Stepwise replacements in a nanobody against Gp65

The target is Gp65 from Ormenosvirus, and the binder is a nanobody. Each chain is numbered sequentially as shown, not by an antibody scheme.

Target sequence: MISQRAQVQSIDAQIRQLKKAIKHSETIEGANLYKLEEVHFMKRSLRTALETRQQIRQIQNGGFGYNV
Starting nanobody sequence: QVQLVESGGGSVQAGGSLRLSCAASGYTSSIYQMGWFRQAPGKEREGVAALSVNSGTPYYADSVKGRFTVSLDNAKNTVYLQMNSLKPEDTALYYCAALVLSPGSSSDLVILVYWGQGTQVTVSA

Computed backbone of the complex, before any changes:
């Protein structure tokens, strides 16, 4: 099983790569690489990854309502 | 490369259930997300459900929420779509798709979307 710390690091890498791919899809070169539905799939995946990272960070931060 | 093979499609009467399977093979360790799309005749292909491989977080289109469940068996590299309370409007060709971090033709990594061949689901009134 992947530890919670390893999950956050993996999620950060996923977010970085998804943002890069979505930004590339907005260029002439990247627009030829993706269908519109695929860009939507990547954007939905990014939204899910961002929500997951927020959940993991809340668990790692102790959950007492005040964080450093 | 990643190859995706769907199975489990068929014909069923309204109110029935079907379970679709999508087996992934090849460089599956780099799959970020797997999902299901469908395309009815004369319509654009639309997303139905998806699952984040690392977290297991699901997504569902509003039209299938509460009726469809997506799940993943990491040991078999297989994603499932359990379809309950099927309606005639669920009739479509269902595709599995995967977001995969892949080597590009240059030195950089790129996300590519891989698609299965599709499996037909037909729901009669």

Nothing here has been tested at the bench: the structures and the effects on binding alike are a model's predictions.

Step 1 makes the replacement I111→V in CDR3 of the starting design, which is the best design so far. I111 packs against the target's Q17, L18 and A21, and its backbone hydrogen-bonds to the target's Y34. With valine the nanobody is predicted to bind more weakly, and the starting design stays the best. The model does not settle on a reliable placement for this variant, so no new contacts can be read. Valine is a little smaller than isoleucine, and the likely cost is lost nonpolar contact with L18 and A21.

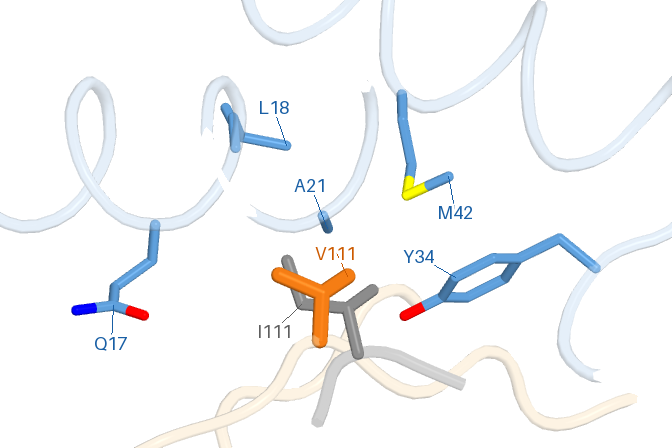
Close-up of I111→V, with the old side chain in gray, the new one in orange and the target's Q17, L18, A21, Y34 and M42 in blue. These views use one predicted model apiece and draw its polar contacts as dashes; the text goes by what most predictions agree on, which may be fewer bonds.

Step 2 turns to S102, also in CDR3, with the replacement S102→D. S102 has no steady contact with the target. The variant is predicted to bind much more weakly and is not kept. Its position on the target is left uncertain by the model, and since the old serine touches nothing there, the contacts do not explain the drop. The replacement does add a negative charge to the loop, which may disturb it.

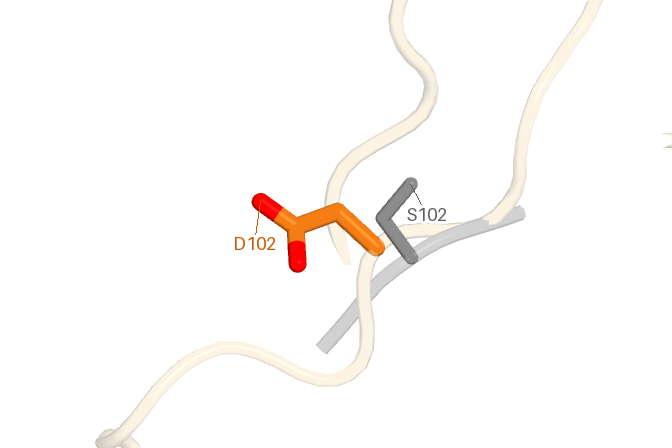
Close-up of S102→D, where no target residue is close enough to be drawn.

Step 3 is L109→F, again in CDR3. L109 only grazes the target's Q17 and K20. The phenylalanine variant is predicted to bind much more weakly, so the best design so far is unchanged. No dependable pose comes out for it. Phenylalanine is bulkier and aromatic, and may not fit where leucine does, but such light contacts say little about why the loss is so large.

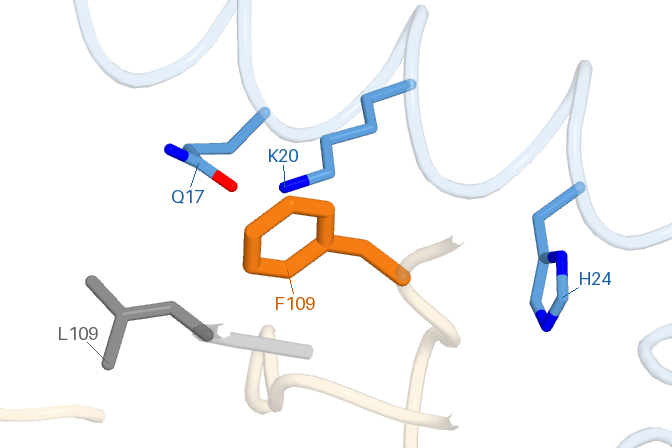
Close-up of L109→F, with the variant laid onto the earlier design's pose and the target's Q17, K20 and H24 drawn.

Step 4 moves to CDR2 with P58→T. P58 makes no steady contact with the target. The replacement is predicted to weaken binding greatly and is dropped. The model gives no trustworthy placement, and the contacts offer no explanation. Proline is more rigid than threonine, so a change in the loop's shape is possible, though nothing here shows it.

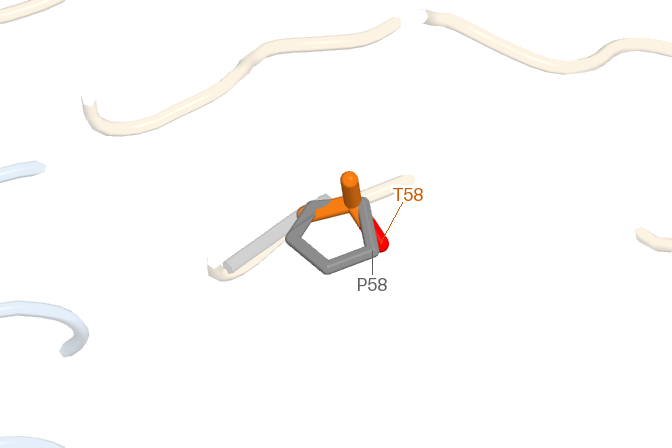
Close-up of P58→T, with the variant laid onto the earlier design's pose and no target residue close enough to be drawn.

Step 5 is Q33→A in CDR1. Q33 packs against the target's F41 and S45 and hydrogen-bonds to S45. The alanine variant is predicted to bind more tightly, and it becomes the best design so far. A33 keeps its contact with F41 but gives up S45. Elsewhere on the binder, S55 gains a hydrogen bond to the target's T52, while T57 loses its packing on T48 and V113 loses F41. A likely reason is that small, nonpolar alanine suits the aromatic F41 better than a polar glutamine does, enough to outweigh the lost hydrogen bond.

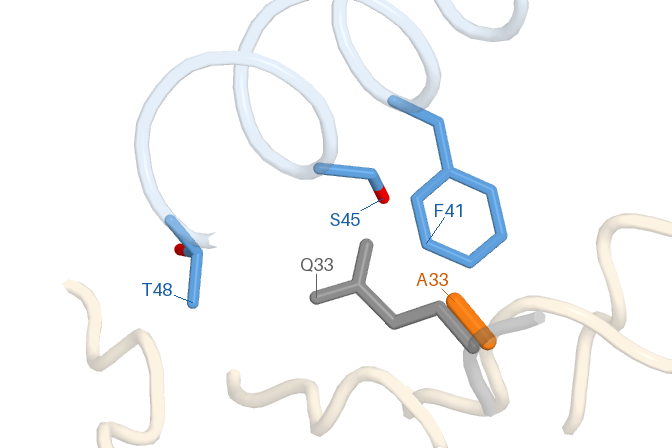
Close-up of Q33→A, with the target's F41, S45 and T48 drawn.

Step 6 repeats I111→V, now in the design carrying A33. Here I111 packs on the target's Q17, L18, A21 and M42, and its backbone still hydrogen-bonds to Y34. Valine is predicted to bind much more weakly, and I111 stays. Once more the variant's pose is too uncertain to read. The inference from the first attempt still holds: the smaller side chain probably fills this nonpolar site less well.

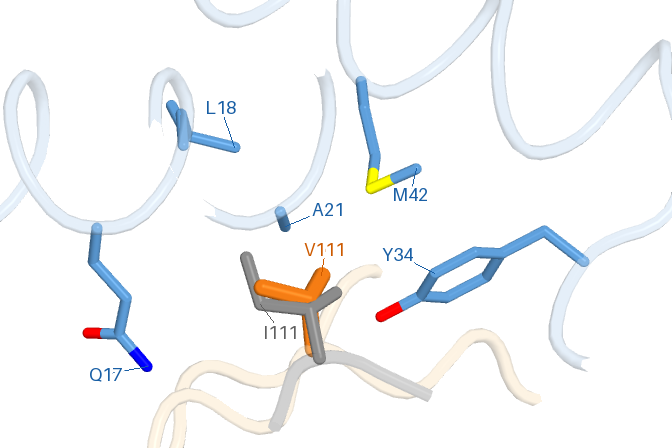
Close-up of I111→V in the design carrying A33, with the target's Q17, L18, A21, Y34 and M42 drawn.

Step 7 goes to CDR2 with S52→L. S52 comes only marginally near the target's S45 and T48. With leucine the design is predicted to bind more tightly, and L52 is carried forward alongside A33. L52 now packs on S45, T48 and A49. Around it, T57 packs on T48 and hydrogen-bonds to T52, and Y59 hydrogen-bonds to S45; in exchange, S55 loses its hydrogen bond to T52 and R45 its packing on E37. Leucine's larger nonpolar side chain likely covers a surface that serine leaves mostly open.

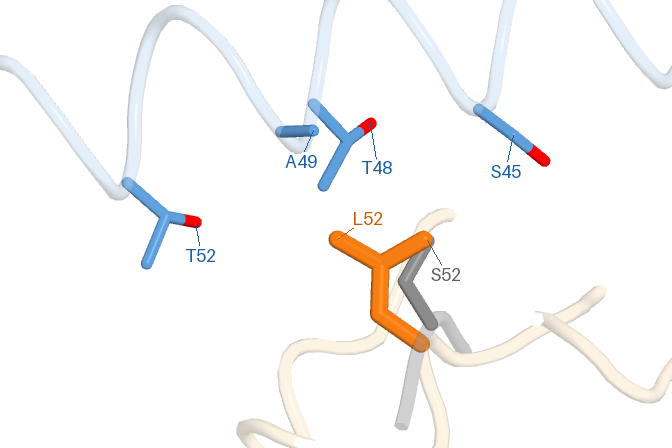
Close-up of S52→L, with the target's S45, T48, A49 and T52 drawn.

Step 8 is Y59→H, in CDR2. Y59 packs on the target's F41, R44, S45 and T48 and hydrogen-bonds to S45. The histidine variant is predicted to bind more weakly, so Y59 remains. H59 keeps R44 and T48 but loses F41 and both contacts with S45, and the binder's V113 also loses F41. Histidine is smaller than tyrosine and probably cannot cover the same stretch of the target.

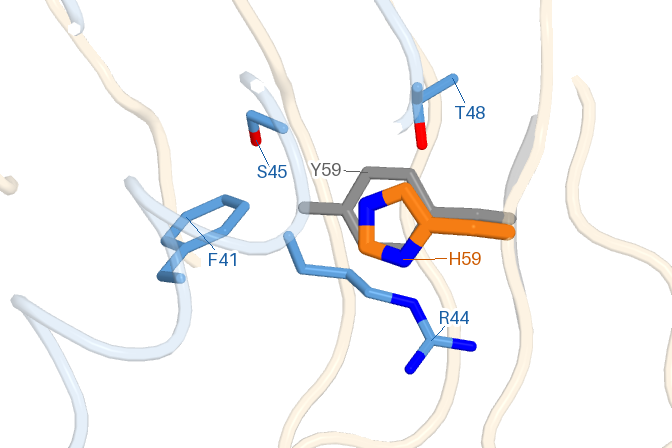
Close-up of Y59→H, with the target's F41, R44, S45 and T48 drawn.

Step 9 tries A97→I in CDR3. A97 packs on the target's F41. Isoleucine is predicted to make binding much weaker, and the best design so far keeps its alanine. I97 still packs on F41, but its neighbors shift: A33 loses F41, A50 gains it, and V113 trades F41 for Y34. The added bulk probably crowds the binder's residues gathered around F41.

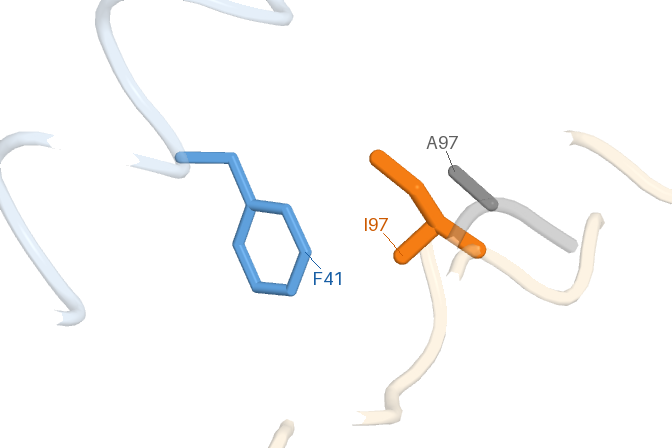
Close-up of A97→I, with the target's F41 drawn.

Step 10 returns to position 52 with L52→H. L52 packs on the target's S45, T48 and A49. Histidine is predicted to bind much more weakly, so L52 is retained. H52 packs on the same three residues, yet T57 loses both its packing on T48 and its hydrogen bond to T52, and Y59 loses its hydrogen bond to S45. Y32 gains L18, and R45 regains its packing on E37. Histidine is more polar than leucine, which likely suits this patch less well, as serine's polarity and small size did before.

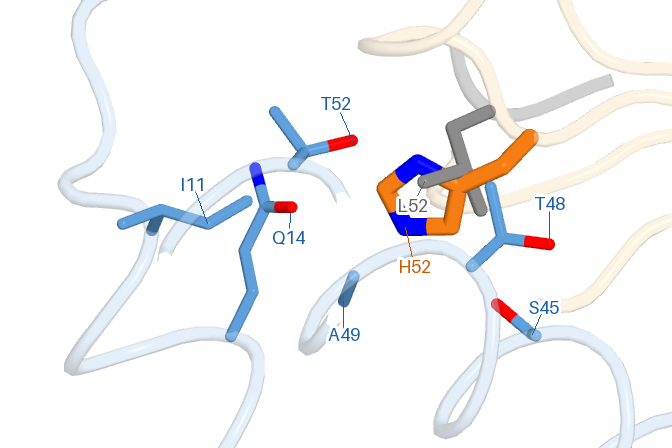
Close-up of L52→H, with the target's I11, Q14, S45, T48, A49 and T52 drawn.

Step 11 is N54→R in CDR2. N54 hydrogen-bonds to the target's S10 and Q14. The arginine variant is predicted to bind much more weakly and goes no further. R54 keeps the hydrogen bond to S10 and packs on it, but the one to Q14 is gone. Arginine is longer and positively charged, so it may not fit where the compact asparagine reaches both partners. That one lost bond hardly accounts for so large a drop.

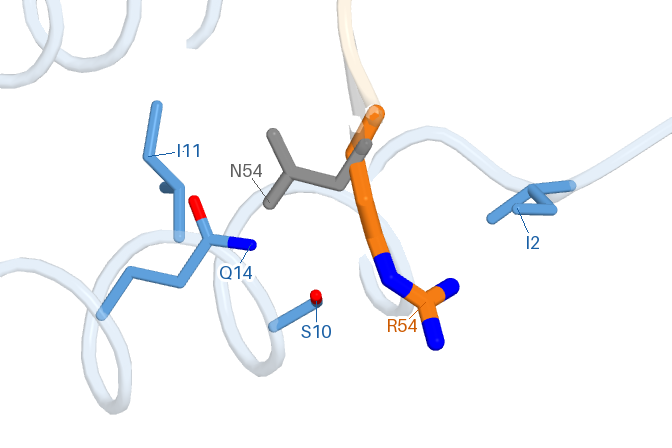
Close-up of N54→R, with the target's I2, S10, I11 and Q14 drawn.

Step 12 is L99→N in CDR3. L99 packs on the target's F41 and M42. Asparagine is predicted to weaken binding greatly, and L99 is kept. The model finds no pose it can stand behind. The variant swaps nonpolar bulk for a polar group beside two nonpolar target residues, which is the probable trouble.

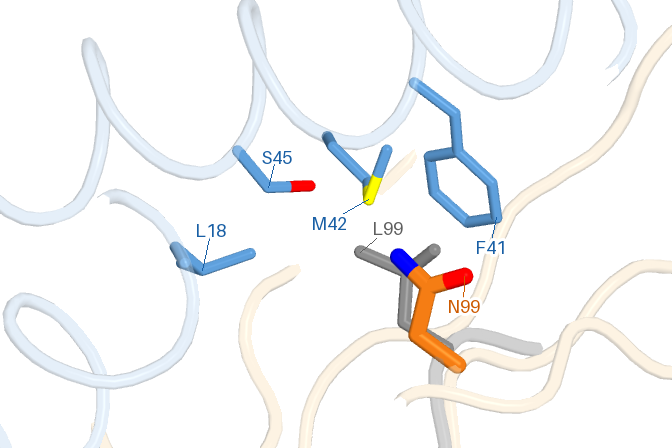
Close-up of L99→N, with the variant laid onto the earlier design's pose and the target's L18, F41, M42 and S45 drawn.

Step 13 replaces a CDR1 tyrosine, Y32→I. Y32 packs on the target's Q14 and Q17. Predicted binding is about the same, and the best design so far stands. I32 still packs on Q14 but not on Q17, and the binder's V113 loses F41. An aromatic ring does not seem essential here, perhaps because contact with Q14 is preserved.

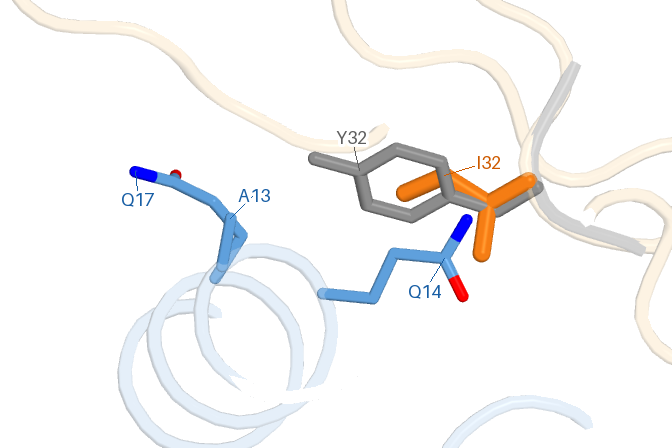
Close-up of Y32→I, with the target's A13, Q14 and Q17 drawn.

Step 14 is L101→W in CDR3. L101 packs on the target's Q17. Tryptophan is predicted to bind more weakly, so it is not adopted. W101 packs on Q17 just as leucine does, so the contacts do not explain the loss. Tryptophan's much greater size may strain the loop, but that is only a guess.

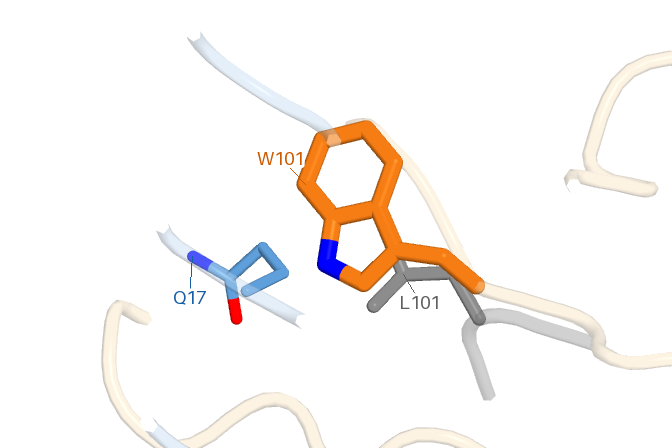
Close-up of L101→W, with the target's Q17 drawn.

Step 15 tests a larger side chain at position 111, I111→F. I111 packs on the target's Q17, L18, A21 and M42, with its backbone hydrogen-bonded to Y34. The variant is predicted to bind more weakly, and isoleucine stays. F111 keeps Q17, L18 and the backbone hydrogen bond but loses A21 and M42. Elsewhere, Y32 loses Q17, N54 its hydrogen bond to Q14, and A97 its contact with F41. Phenylalanine is probably too bulky for this site, just as valine seems too small.

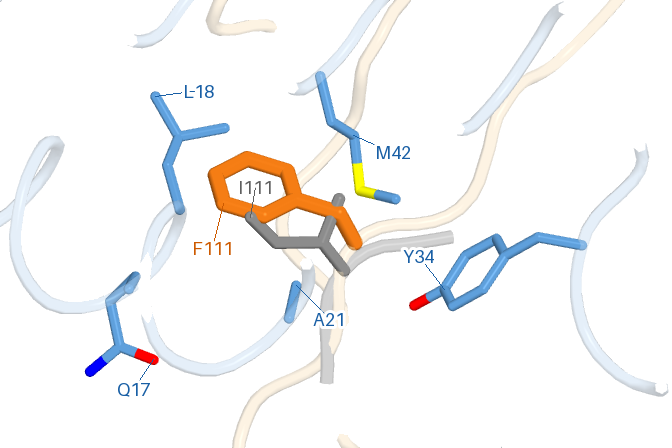
Close-up of I111→F, with the target's Q17, L18, A21, Y34 and M42 drawn.

Step 16 returns to position 99 with L99→V. L99 packs on the target's F41 and M42. Valine is predicted to bind much more weakly and is set aside. No firm pose emerges. Valine is nonpolar too, so polarity cannot be the whole story at this position; its shorter side chain likely fills less of the space against F41 and M42.

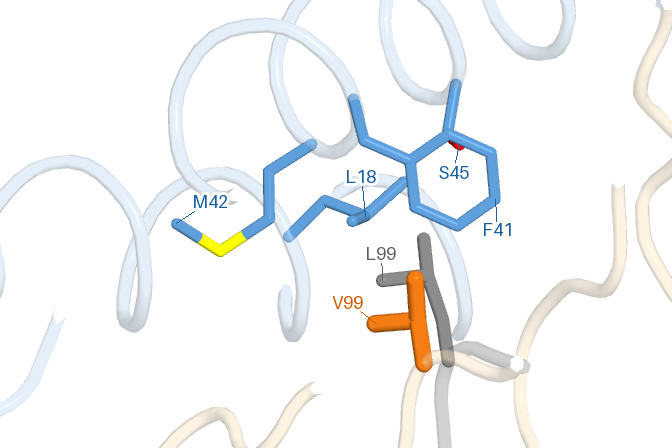
Close-up of L99→V, with the target's L18, F41, M42 and S45 drawn.

Step 17 is Y32→N, a second replacement at this CDR1 position. Y32 packs on the target's Q14 and Q17. Predicted binding is again about the same, so the best design so far is not changed. N32 packs on Q14, hydrogen-bonds to Q14 and Q17, and makes a further hydrogen bond to Q14 through its backbone. L52 also gains Q14, while V113 loses F41. The new polar contacts with the two glutamines probably make up for the lost ring.

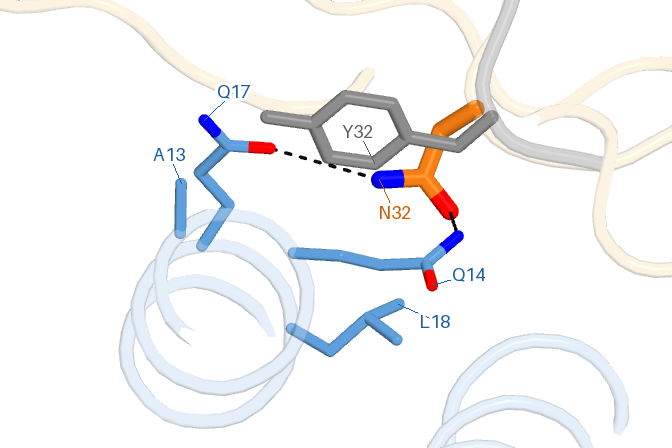
Close-up of Y32→N, with the target's A13, Q14, Q17 and L18 drawn.

Step 18 is L99→T in CDR3. L99 packs on the target's F41 and M42. Threonine is predicted to bind much more weakly, and L99 stays in place. This variant, too, lacks a reliable pose. Threonine is both shorter and more polar than leucine, so it likely loses nonpolar contact with F41 and M42.

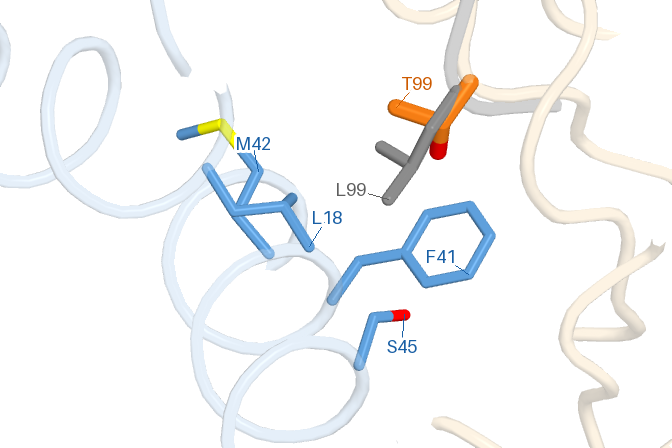
Close-up of L99→T, with the variant laid onto the earlier design's pose and the target's L18, F41, M42 and S45 drawn.

The best design overall is the one from step 7, carrying Q33→A and S52→L. It is predicted to bind much more tightly than the starting design, and the model is confident of its interface.

Final nanobody sequence: QVQLVESGGGSVQAGGSLRLSCAASGYTSSIYAMGWFRQAPGKEREGVAALLVNSGTPYYADSVKGRFTVSLDNAKNTVYLQMNSLKPEDTALYYCAALVLSPGSSSDLVILVYWGQGTQVTVSA

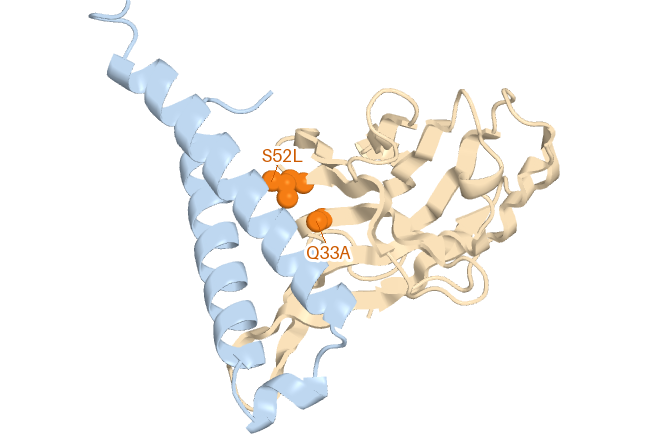
The whole final complex, with the target in pale blue, the binder in pale orange and the side chains that differ from the start as orange spheres.

What this target wants, as far as the predictions go, is a nonpolar center with polar contacts around it. The target's F41 is the hub. Beside it and M42, the predictions favor leucine at binder position 99; asparagine, valine and threonine all fare much worse. At 111 they favor isoleucine against Q17, L18, A21 and M42, with valine and phenylalanine both weaker. Small alanine is favored at 33 over glutamine, and at 97 over isoleucine. In CDR2, leucine at 52 suits S45, T48 and A49 better than serine or histidine, and tyrosine at 59 does better than histidine.

Around this center, asparagine at 54 hydrogen-bonds to S10 and Q14, and arginine there is disfavored. Position 32 is tolerant: tyrosine, isoleucine and asparagine come out about equal. The binder's R45 forms a salt bridge with the target's E37, and W115 hydrogen-bonds to E38; neither was varied, so their importance is untested.

The predictions advise against shortening L99, changing the size of I111, or adding bulk at 97. They also caution against S102→D, L109→F, P58→T and L101→W, though the contacts do not show why.